# Antibody Fv variants against an Rcc01079-family spike base protein

The target is a spike base protein of the RCAP_Rcc01079 family from an unclassified Thioclava, possibly a single domain of it.

Target (residues written without a prefix): MADDYHGITSLTGPALNGFAIAPDDDADLAQVTRGIYLGQGGDLRVTLAGGQTVTFSNIAAGGIHGLRIRRVWASGTTATEMVGLY

Starting Fv (H: for heavy, L: for light, each numbered sequentially): VH: EVQLVQSGAEVKKPGASVKVSCKASGFKSSYFDIHWVRQRPGQGLEWIGWIDDPQDAIMFDPKFQGKARITVDASISTAYLELSRLRSDDTAVYYCSRGTMGYWGQGTLVTVSS VL: AVVMTQTPLSLPVTLGQPASISCKSSQSLVDEFGVSFLNWFQQRPGQSPKRLIYLASLRSSGVPDRFSGSGSGTDFTLKISRVEAEDLGVYYCWQNLHFPLTFGQGTKLEIK

The predicted pose of the binder on its target:
């Protein structure tokens, strides 16, 4: 059912369920992601859906990284302009 | 505070080469990826190419392949565009831009005239 | 290479009125996540370009909410709900999914 995935209208923005990410050492994201976009590359410190906290070094801008993220940490994150996808 | 500062205007004769610099400062990350964009007088924006230093990746629009070279000196947070065998139609403003083009340099006018 | 076609190339406007600019790509700009890799830039006379919109519809920081982007796949629109004097200049779409990365030809927004 190819069309079911795209029930989100094109007039409201991208065909994704996306949200701007503000890194926060004290709070989980409102939604666990299935991908993350970076407008500026760098280091990305996250807690994954499985509970592990890791730092990915030198993550490139301009594409979507397929990560299930529960929290993006302000400490240890130098990438910016982040959009979480779910 | 966060900025890309390019080298000053250049005047060159046909057949010469030019090297334009783009220095990044104030960025939270040392990650270094730069696009170069040309704008000829009265014309639109043309993507020249891009370097992503941490990924060891470099790409050019085919029409600049062999004409343009992009390099980085990460120790001083500076990228370079070098253009060879300049012609009068290479007269343009050359811009650098970082990441997904959220930050732009001020532009460098290169004038090629006999 | 992906061809980006903007219409119109020149858009005369009256201040305070809406404006709309179209950008069409020769190939889909949608990736496996359903996200369209289309950006809009504004260039005021004598200035460097400034990114207004990324991922088709997200405003860059500091961009007024009178600017909005929409569309998916191959058909995209930039709208200005009420044109102000500082909005005059040239607008470019740019795709960042397929190498070589390519700009549209530009749309000049000017006073009638």
């Amino acid at each position: 059912m190819a069309d079911d995935y795209h029930g989100i209208t094109s007039l409201t923005g991208p065909a994704l369920n996306g949200f701007a990410i503000a890194p926060d050492d004290d709070a989980d994201l409102a939604q666990v992601t299935r991908g993350i976009y970076l407008g500026q590359g760098g280091d990305l410190r996250v807690t994954l859906a499985g509970g592990q906290t890791v730092t990915f070094s030198n993550i490139a801008a301009g594409g979507i990284h397929g990560l299930r993220i529960r929290r993006v940490w302000a400490s240890g994150t130098t990438a910016t302009e982040m959009v979480g996808l779910y | 505070e966060v900025q890309l500062v390019q080298s000053g205007a250049e005047v060159k004769k046909p057949g010469a080469s030019v090297k334009v610099s783009c220095k990044a400062s104030g960025f939270k990350s040392s990650y270094f990826d730069i696009h170069w964009v040309r704008q000829r007088p009265g014309q639109g924006l043309e993507w020249i190419g891009w370097i992503d230093d941490p990924q060891d990746a470099i790409m050019f629009d085919p029409k600049f392949q062999g004409k343009a070279r992009i390099t980085v000196d990460a120790s001083i947070s500076t990228a370079y565009l070098e253009l060879s065998r300049l012609r009068s139609d290479d007269t343009a403003v050359y811009y650098c831009s970082r990441g997904t083009m959220g930050y732009w340099g001020q532009g460098t006018l290169v004038t090629v005239s006999s | 290479a992906v061809v980006m076609t903007q219409t119109p190339l020149s858009l005369p406007v009256t201040l305070g009125q809406p404006a709309s600019i179209s950008c069409k790509s020769s190939q889909s700009l949608v990736d496996e996540f359903g996200v369209s890799f289309l950006n809009w830039f504004q260039q005021r006379p004598g200035q460097s370009p400034k990114r207004l919109i990324y991922l088709a519809s997200l405003r860059s920081s500091g961009v007024p909410d009178r600017f909005s982007g929409s569309g998916s796949g191959t058909d995209f629109t930039l709208k200005i709900s009420r044109v102000e004097a500082e909005d005059l200049g040239v607008y470019y779409c740019w795709q960042n999914l397929h190498f070589p990365l390519t700009f549209g030809q530009g749309t000049k927004l000017e006073i009638k």

All structures and binding outcomes here are computed predictions, with no affinity measurements behind them.

## 1. H:G99S

H:G99S scores far below the starting design, which remains the template. The glycine, in CDR-H3, only grazes G39, Q40 and A61. Serine adds a small hydroxyl-bearing side chain, but the variant has no reliable docked model to show what goes amiss.

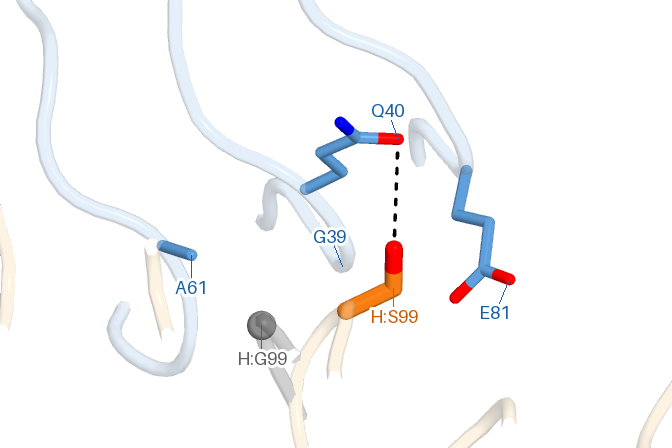
H:G99S near G39, Q40, A61 and E81, with the old side chain gray, the new one orange and target residues blue. These views use one predicted model apiece and draw its polar contacts as dashes; the text goes by what most predictions agree on, which may be fewer bonds.

## 2. L:N96L

L:N96L ranks higher and becomes the template. This CDR-L3 asparagine brushes Y37 and G62, whereas leucine brushes only G62. A nonpolar side chain may suit the spot better than an amide, though the contacts do not explain the gain.

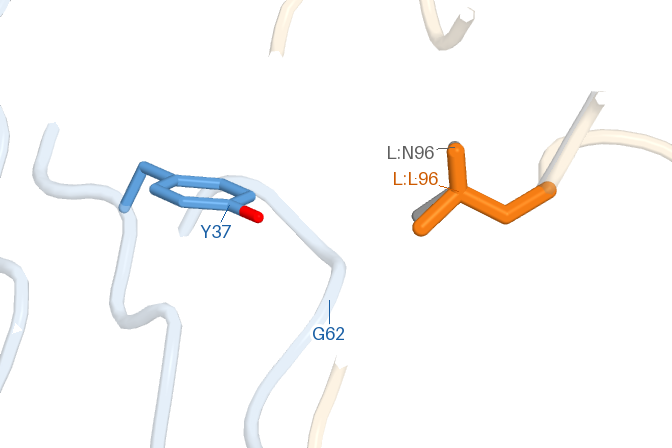
L:N96L beside Y37 and G62.

## 3. L:L55W

With L:L55W, the design ranks far lower. The CDR-L2 leucine packs against the ring of Y37, and the tryptophan variant cannot be placed with confidence. The much larger indole may not fit the space leucine fills.

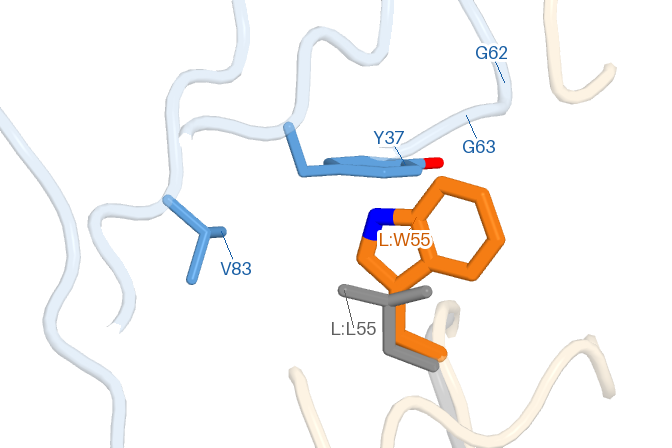
L:L55W laid onto the template's pose, near Y37, G62, G63 and V83.

## 4. H:G99S

H:G99S, now alongside L:L96, again scores far below the template. Glycine's light touch on G39, Q40 and A61 gives way to an uncertain complex, so the CDR-L3 leucine does not rescue this mutation.

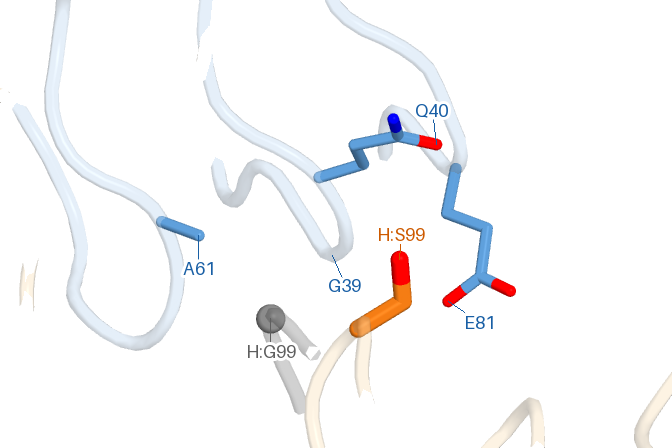
H:G99S near G39, Q40, A61 and E81.

## 5. L:F37L

The L:F37L variant ranks lower. In CDR-L1, phenylalanine lies against Y37, G63 and I64, while leucine just reaches G63. H:T100 picks up packing on Y37, apparently too little to compensate. This hydrophobic patch seems to need the ring's breadth and reach.

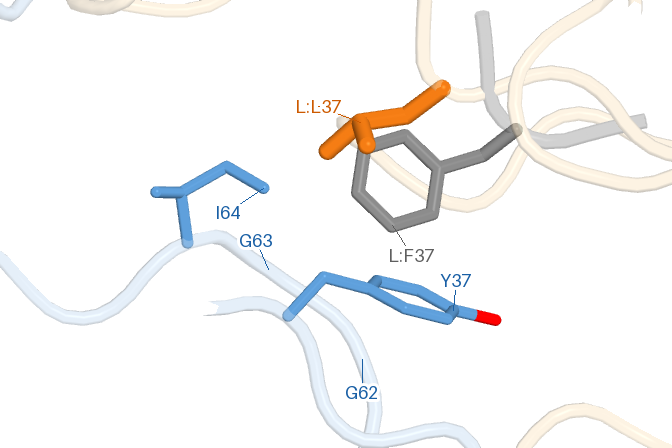
L:F37L facing Y37, G62, G63 and I64.

## 6. H:G102L, L:L55P and L:L58Q

Together, H:G102L, L:L55P and L:L58Q score far below the template. Originally H:G102 skims Q40, and the two CDR-L2 leucines rest on Y37 and V83, respectively. No dependable pose emerges for the variant. Added bulk in CDR-H3, a backbone constrained by proline or a polar amide against valine could each be responsible.

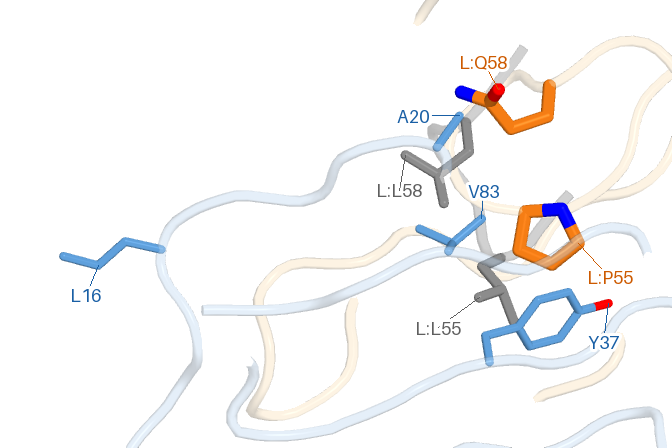
L:L55P and L:L58Q with L16, A20, Y37 and V83.

## 7. L:L55I

L:L55I ranks far lower, and the template stays. Leucine's packing on Y37 is replaced by an unresolved binding mode. Isoleucine is equally large and similarly hydrophobic but branches closer to the backbone, which suggests that precise shape matters here.

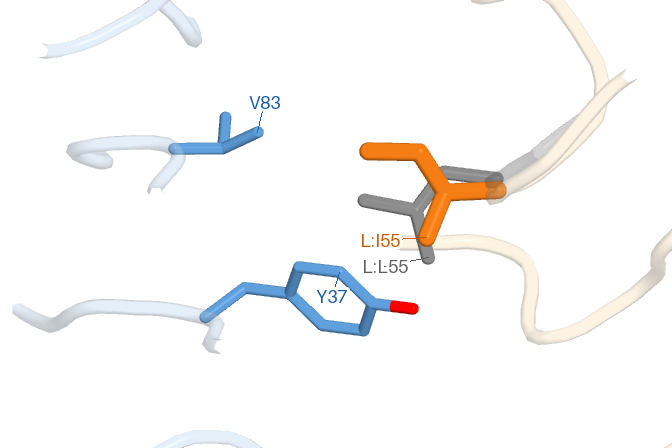
L:L55I beside Y37 and V83.

## 8. H:Y31Q, H:P54G and H:G99S

Combining H:Y31Q, H:P54G and H:G99S leaves the ranking about level, so the template is kept. The CDR-H1 tyrosine covers G41, G42, N58, I59 and A60. Glutamine keeps the packing only on G41, but hydrogen-bonds to N58 and, through its backbone, to Q40. In CDR-H2, glycine barely reaches N58, where proline packed.

This time H:S99 both packs and hydrogen-bonds with Q40, and H:S29 also settles against that residue. H:R98 loses its backbone bond to Q40, while H:T100 loses a bond to Y37 and its packing on A61. Gains and losses may roughly cancel.

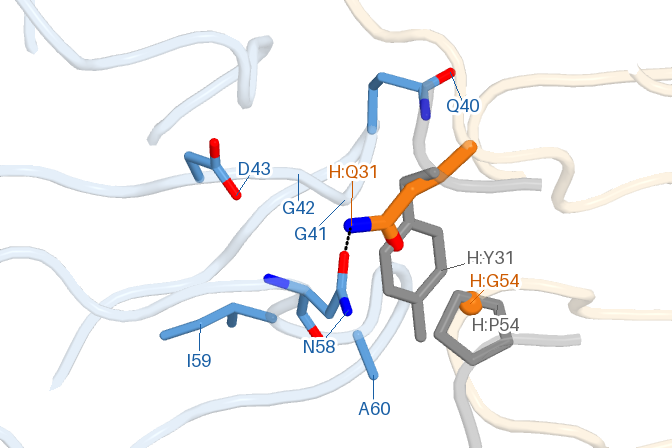
H:Y31Q and H:P54G near Q40, G41, G42, N58, I59 and A60.

## 9. H:Y31I

H:Y31I scores far below the template. Tyrosine spans G41, G42 and N58 through A60, whereas the isoleucine variant yields no trustworthy pose. A short, branched side chain probably cannot lie across these loops as a flat ring does.

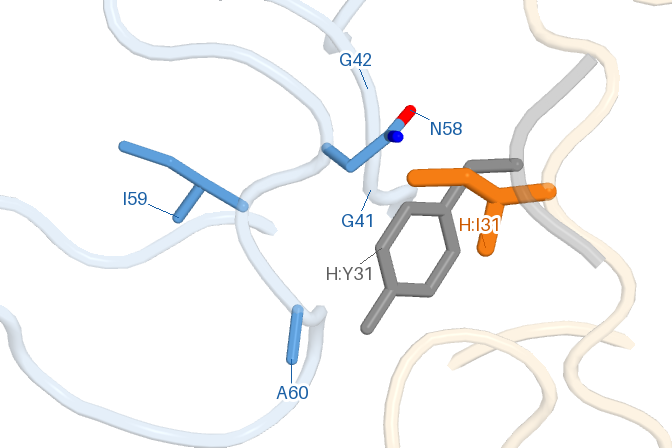
H:Y31I against G41, G42, N58, I59 and A60.

## 10. H:A57K, H:G99S and L:H98Q

The variant with H:A57K, H:G99S and L:H98Q ranks higher, and all three mutations enter the template. Neither H:57 in CDR-H2 nor L:98 in CDR-L3 contacts the target steadily, before or after. H:S99 replaces glycine's faint contacts with a hydrogen bond to Q40, which also gains packing from H:S29 and a bond from the H:Y31 backbone. H:R98 and H:T100 lose the same contacts as in variant 8.

The rearrangement around Q40 may help, but serine alone ranked far lower twice. Its effect appears to depend on the accompanying mutations, and none can take individual credit.

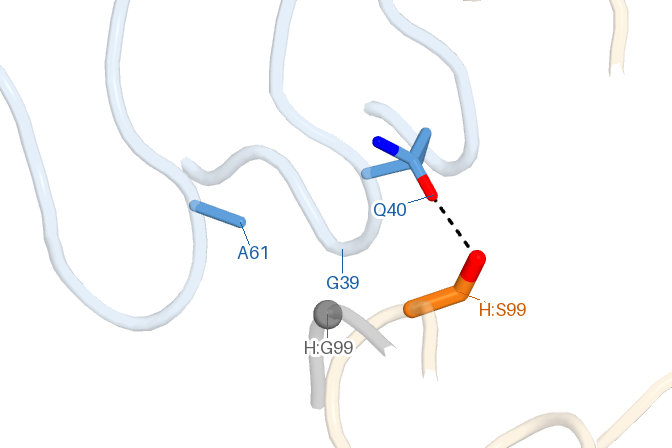
H:G99S near G39, Q40 and A61.

## 11. H:Y31Q, H:Q55R and L:L97I

H:Y31Q, H:Q55R and L:L97I together score about even with the template and are not carried forward. Glutamine gives up tyrosine's backbone bond to Q40 and all its packing except on G41, bonding instead to N58 and the I59 backbone. In CDR-H2, arginine trades a hydrogen bond to the N58 backbone for packing on A60. L:97 has no steady contact either way. New packing of H:P54 on A60 and L:Y54 on V83 may help offset the missing ring.

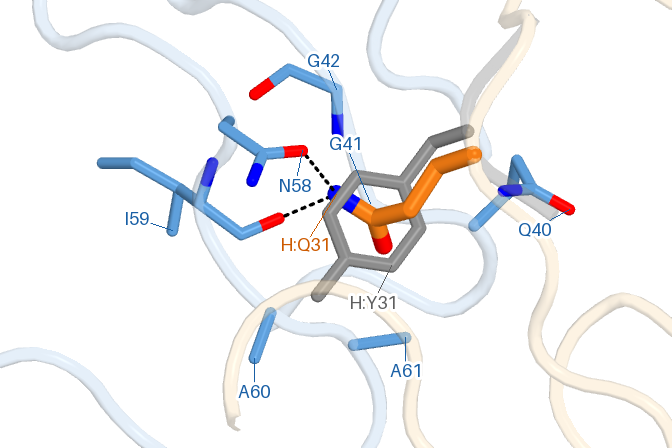
H:Y31Q near Q40, G41, G42 and N58 through A61, with the old binder laid onto the new pose.

## 12. H:Y31Q

On its own, H:Y31Q ranks far lower. Glutamine packs on G41 and N58 and bonds to the backbones of G42 and I59, but tyrosine's wider coverage and backbone bond to Q40 are gone. The losses spread along CDR-H1: H:K28 no longer bonds to the T77 backbone, and both it and H:S29 leave T78. The ring may help seat the whole loop.

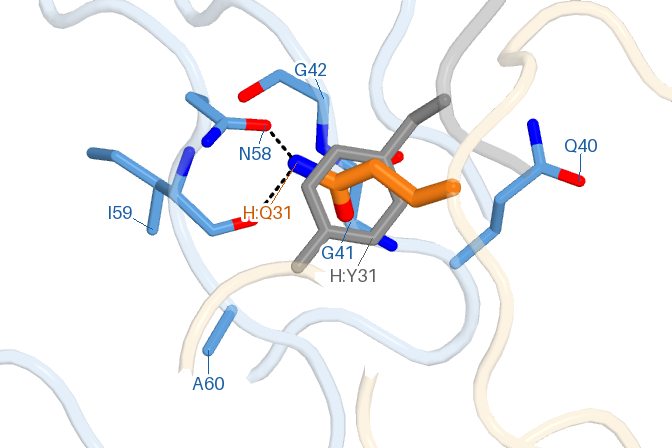
H:Y31Q among Q40, G41, G42, N58, I59 and A60.

## 13. H:P54G

H:P54G scores below the template. Proline packs on N58, while glycine makes no lasting contact, and the hydrogen bond from H:R98 to Q40 also disappears. Proline plausibly contributes both a packing surface and stiffness to CDR-H2.

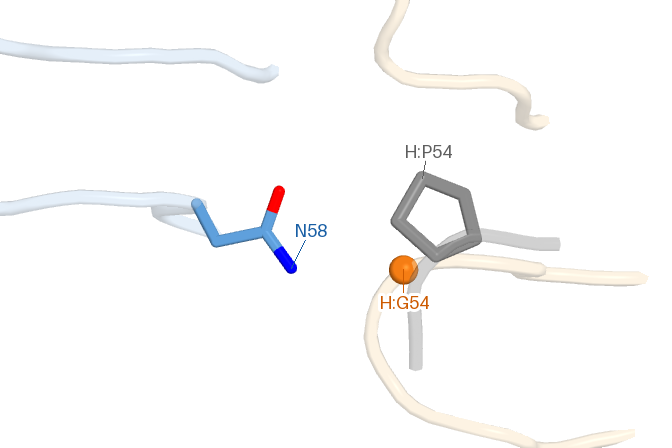
H:P54G beside N58.

## 14. H:S29K, H:Y31F and L:L55F

A design carrying H:S29K, H:Y31F and L:L55F ranks far lower. In the template, H:S29 bonds to the G41 backbone and packs on Q40 and T78, H:Y31 covers its two target loops, and L:L55 meets Y37. The variant's placement is too uncertain to compare contacts. A long lysine and a missing tyrosine hydroxyl are possible causes, as is replacing L:L55, which has ranked far lower every time.

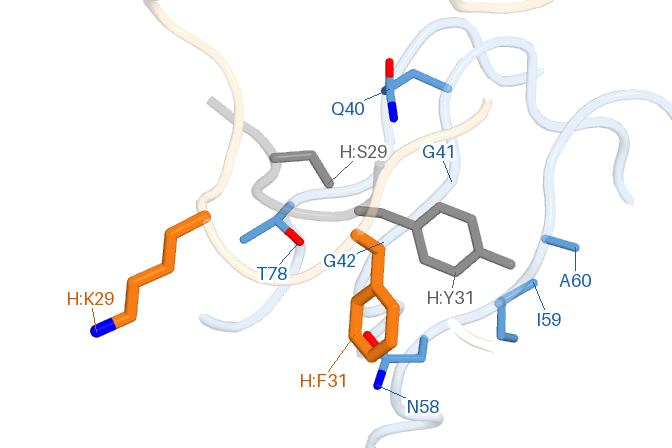
H:Y31F and H:S29K laid onto the template's pose, near Q40, G41, G42, N58, I59, A60 and T78.

## 15. H:S99T

H:S99T scores above the template and replaces it. Threonine retains serine's hydrogen bond to Q40 and adds packing on G39, Q40 and E81. Its extra methyl group likely fills space while the hydroxyl keeps its partner. Farther away, the L:F33 backbone gains a bond to R34, and L:Y54 packs on V83.

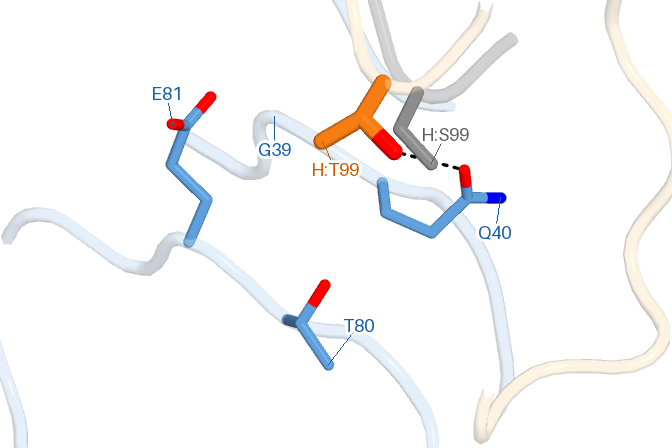
H:S99T near G39, Q40, T80 and E81.

## 16. H:Y31Q

In the H:T99 background, H:Y31Q ranks lower and is not kept. Glutamine bonds to N58 and the I59 backbone, but of tyrosine's contacts it preserves only the packing on G41. H:Q55 also loses its bond to the N58 backbone. As a lone mutation, the amide again seems an incomplete substitute for the ring.

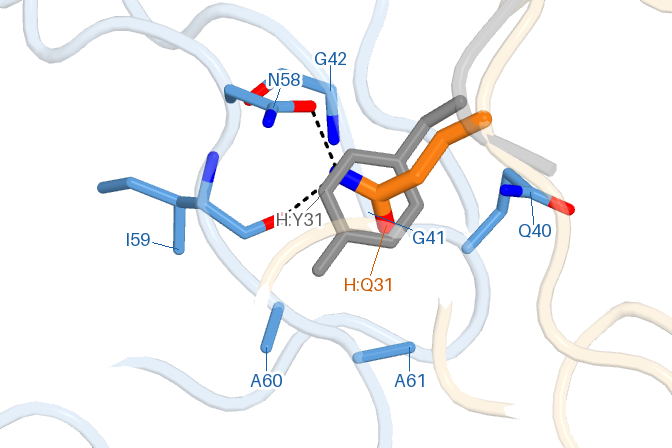
H:Y31Q near Q40, G41, G42 and N58 through A61.

## The final design

Variant 15 is the best overall, scoring far above the start with a confidently predicted interface. Relative to the start, it carries H:A57K, H:G99T, L:N96L and L:H98Q.

Final Fv: VH: EVQLVQSGAEVKKPGASVKVSCKASGFKSSYFDIHWVRQRPGQGLEWIGWIDDPQDKIMFDPKFQGKARITVDASISTAYLELSRLRSDDTAVYYCSRTTMGYWGQGTLVTVSS VL: AVVMTQTPLSLPVTLGQPASISCKSSQSLVDEFGVSFLNWFQQRPGQSPKRLIYLASLRSSGVPDRFSGSGSGTDFTLKISRVEAEDLGVYYCWQLLQFPLTFGQGTKLEIK

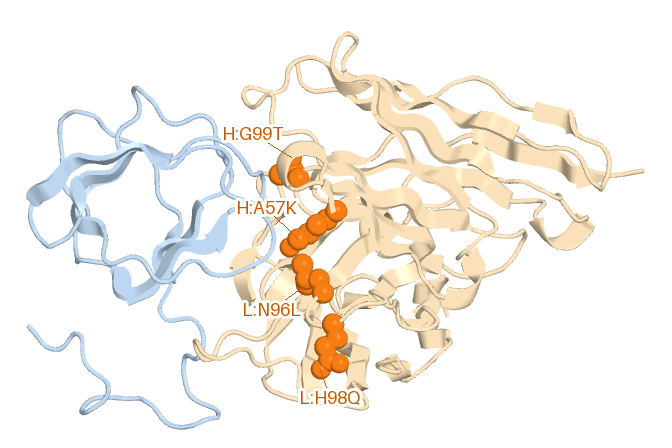
The final complex, with the target pale blue, the binder pale orange and side chains that differ from the start as orange spheres.

## What the target wants

On the heavy chain, the predictions favor polar groups around Q40, which hydrogen-bonds with H:D33, H:R98, H:T99 and the H:Y31 backbone. Threonine is the preferred residue tried at H:99, offering both a hydroxyl and packing, though it was tested only with H:K57 and L:Q98 present. H:T100, H:S29, H:K28 and H:Q55 bond to the target backbone at G39, G41, T77 and N58, respectively. Tyrosine is favored at H:31, lying across G41, G42 and N58 through A60, and proline is favored over glycine at H:54.

On the light chain, they favor well-fitted hydrophobic side chains: an aromatic ring at L:37 over Y37, G63 and I64, leucine at L:55 against Y37, and leucine over asparagine at L:96. L:F33, L:V35, L:Y54 and L:L58 extend the packing across I64, L85 and V83, and the framework residue L:R51 forms a salt bridge with E81.

The predictions argue against replacing L:L55, even with isoleucine, or giving up the rings at H:31 and L:37. Glutamine at H:31 holds level only alongside other mutations, and H:G99S ranks far lower alone, so a result in combination should not be assumed to hold for a single mutation.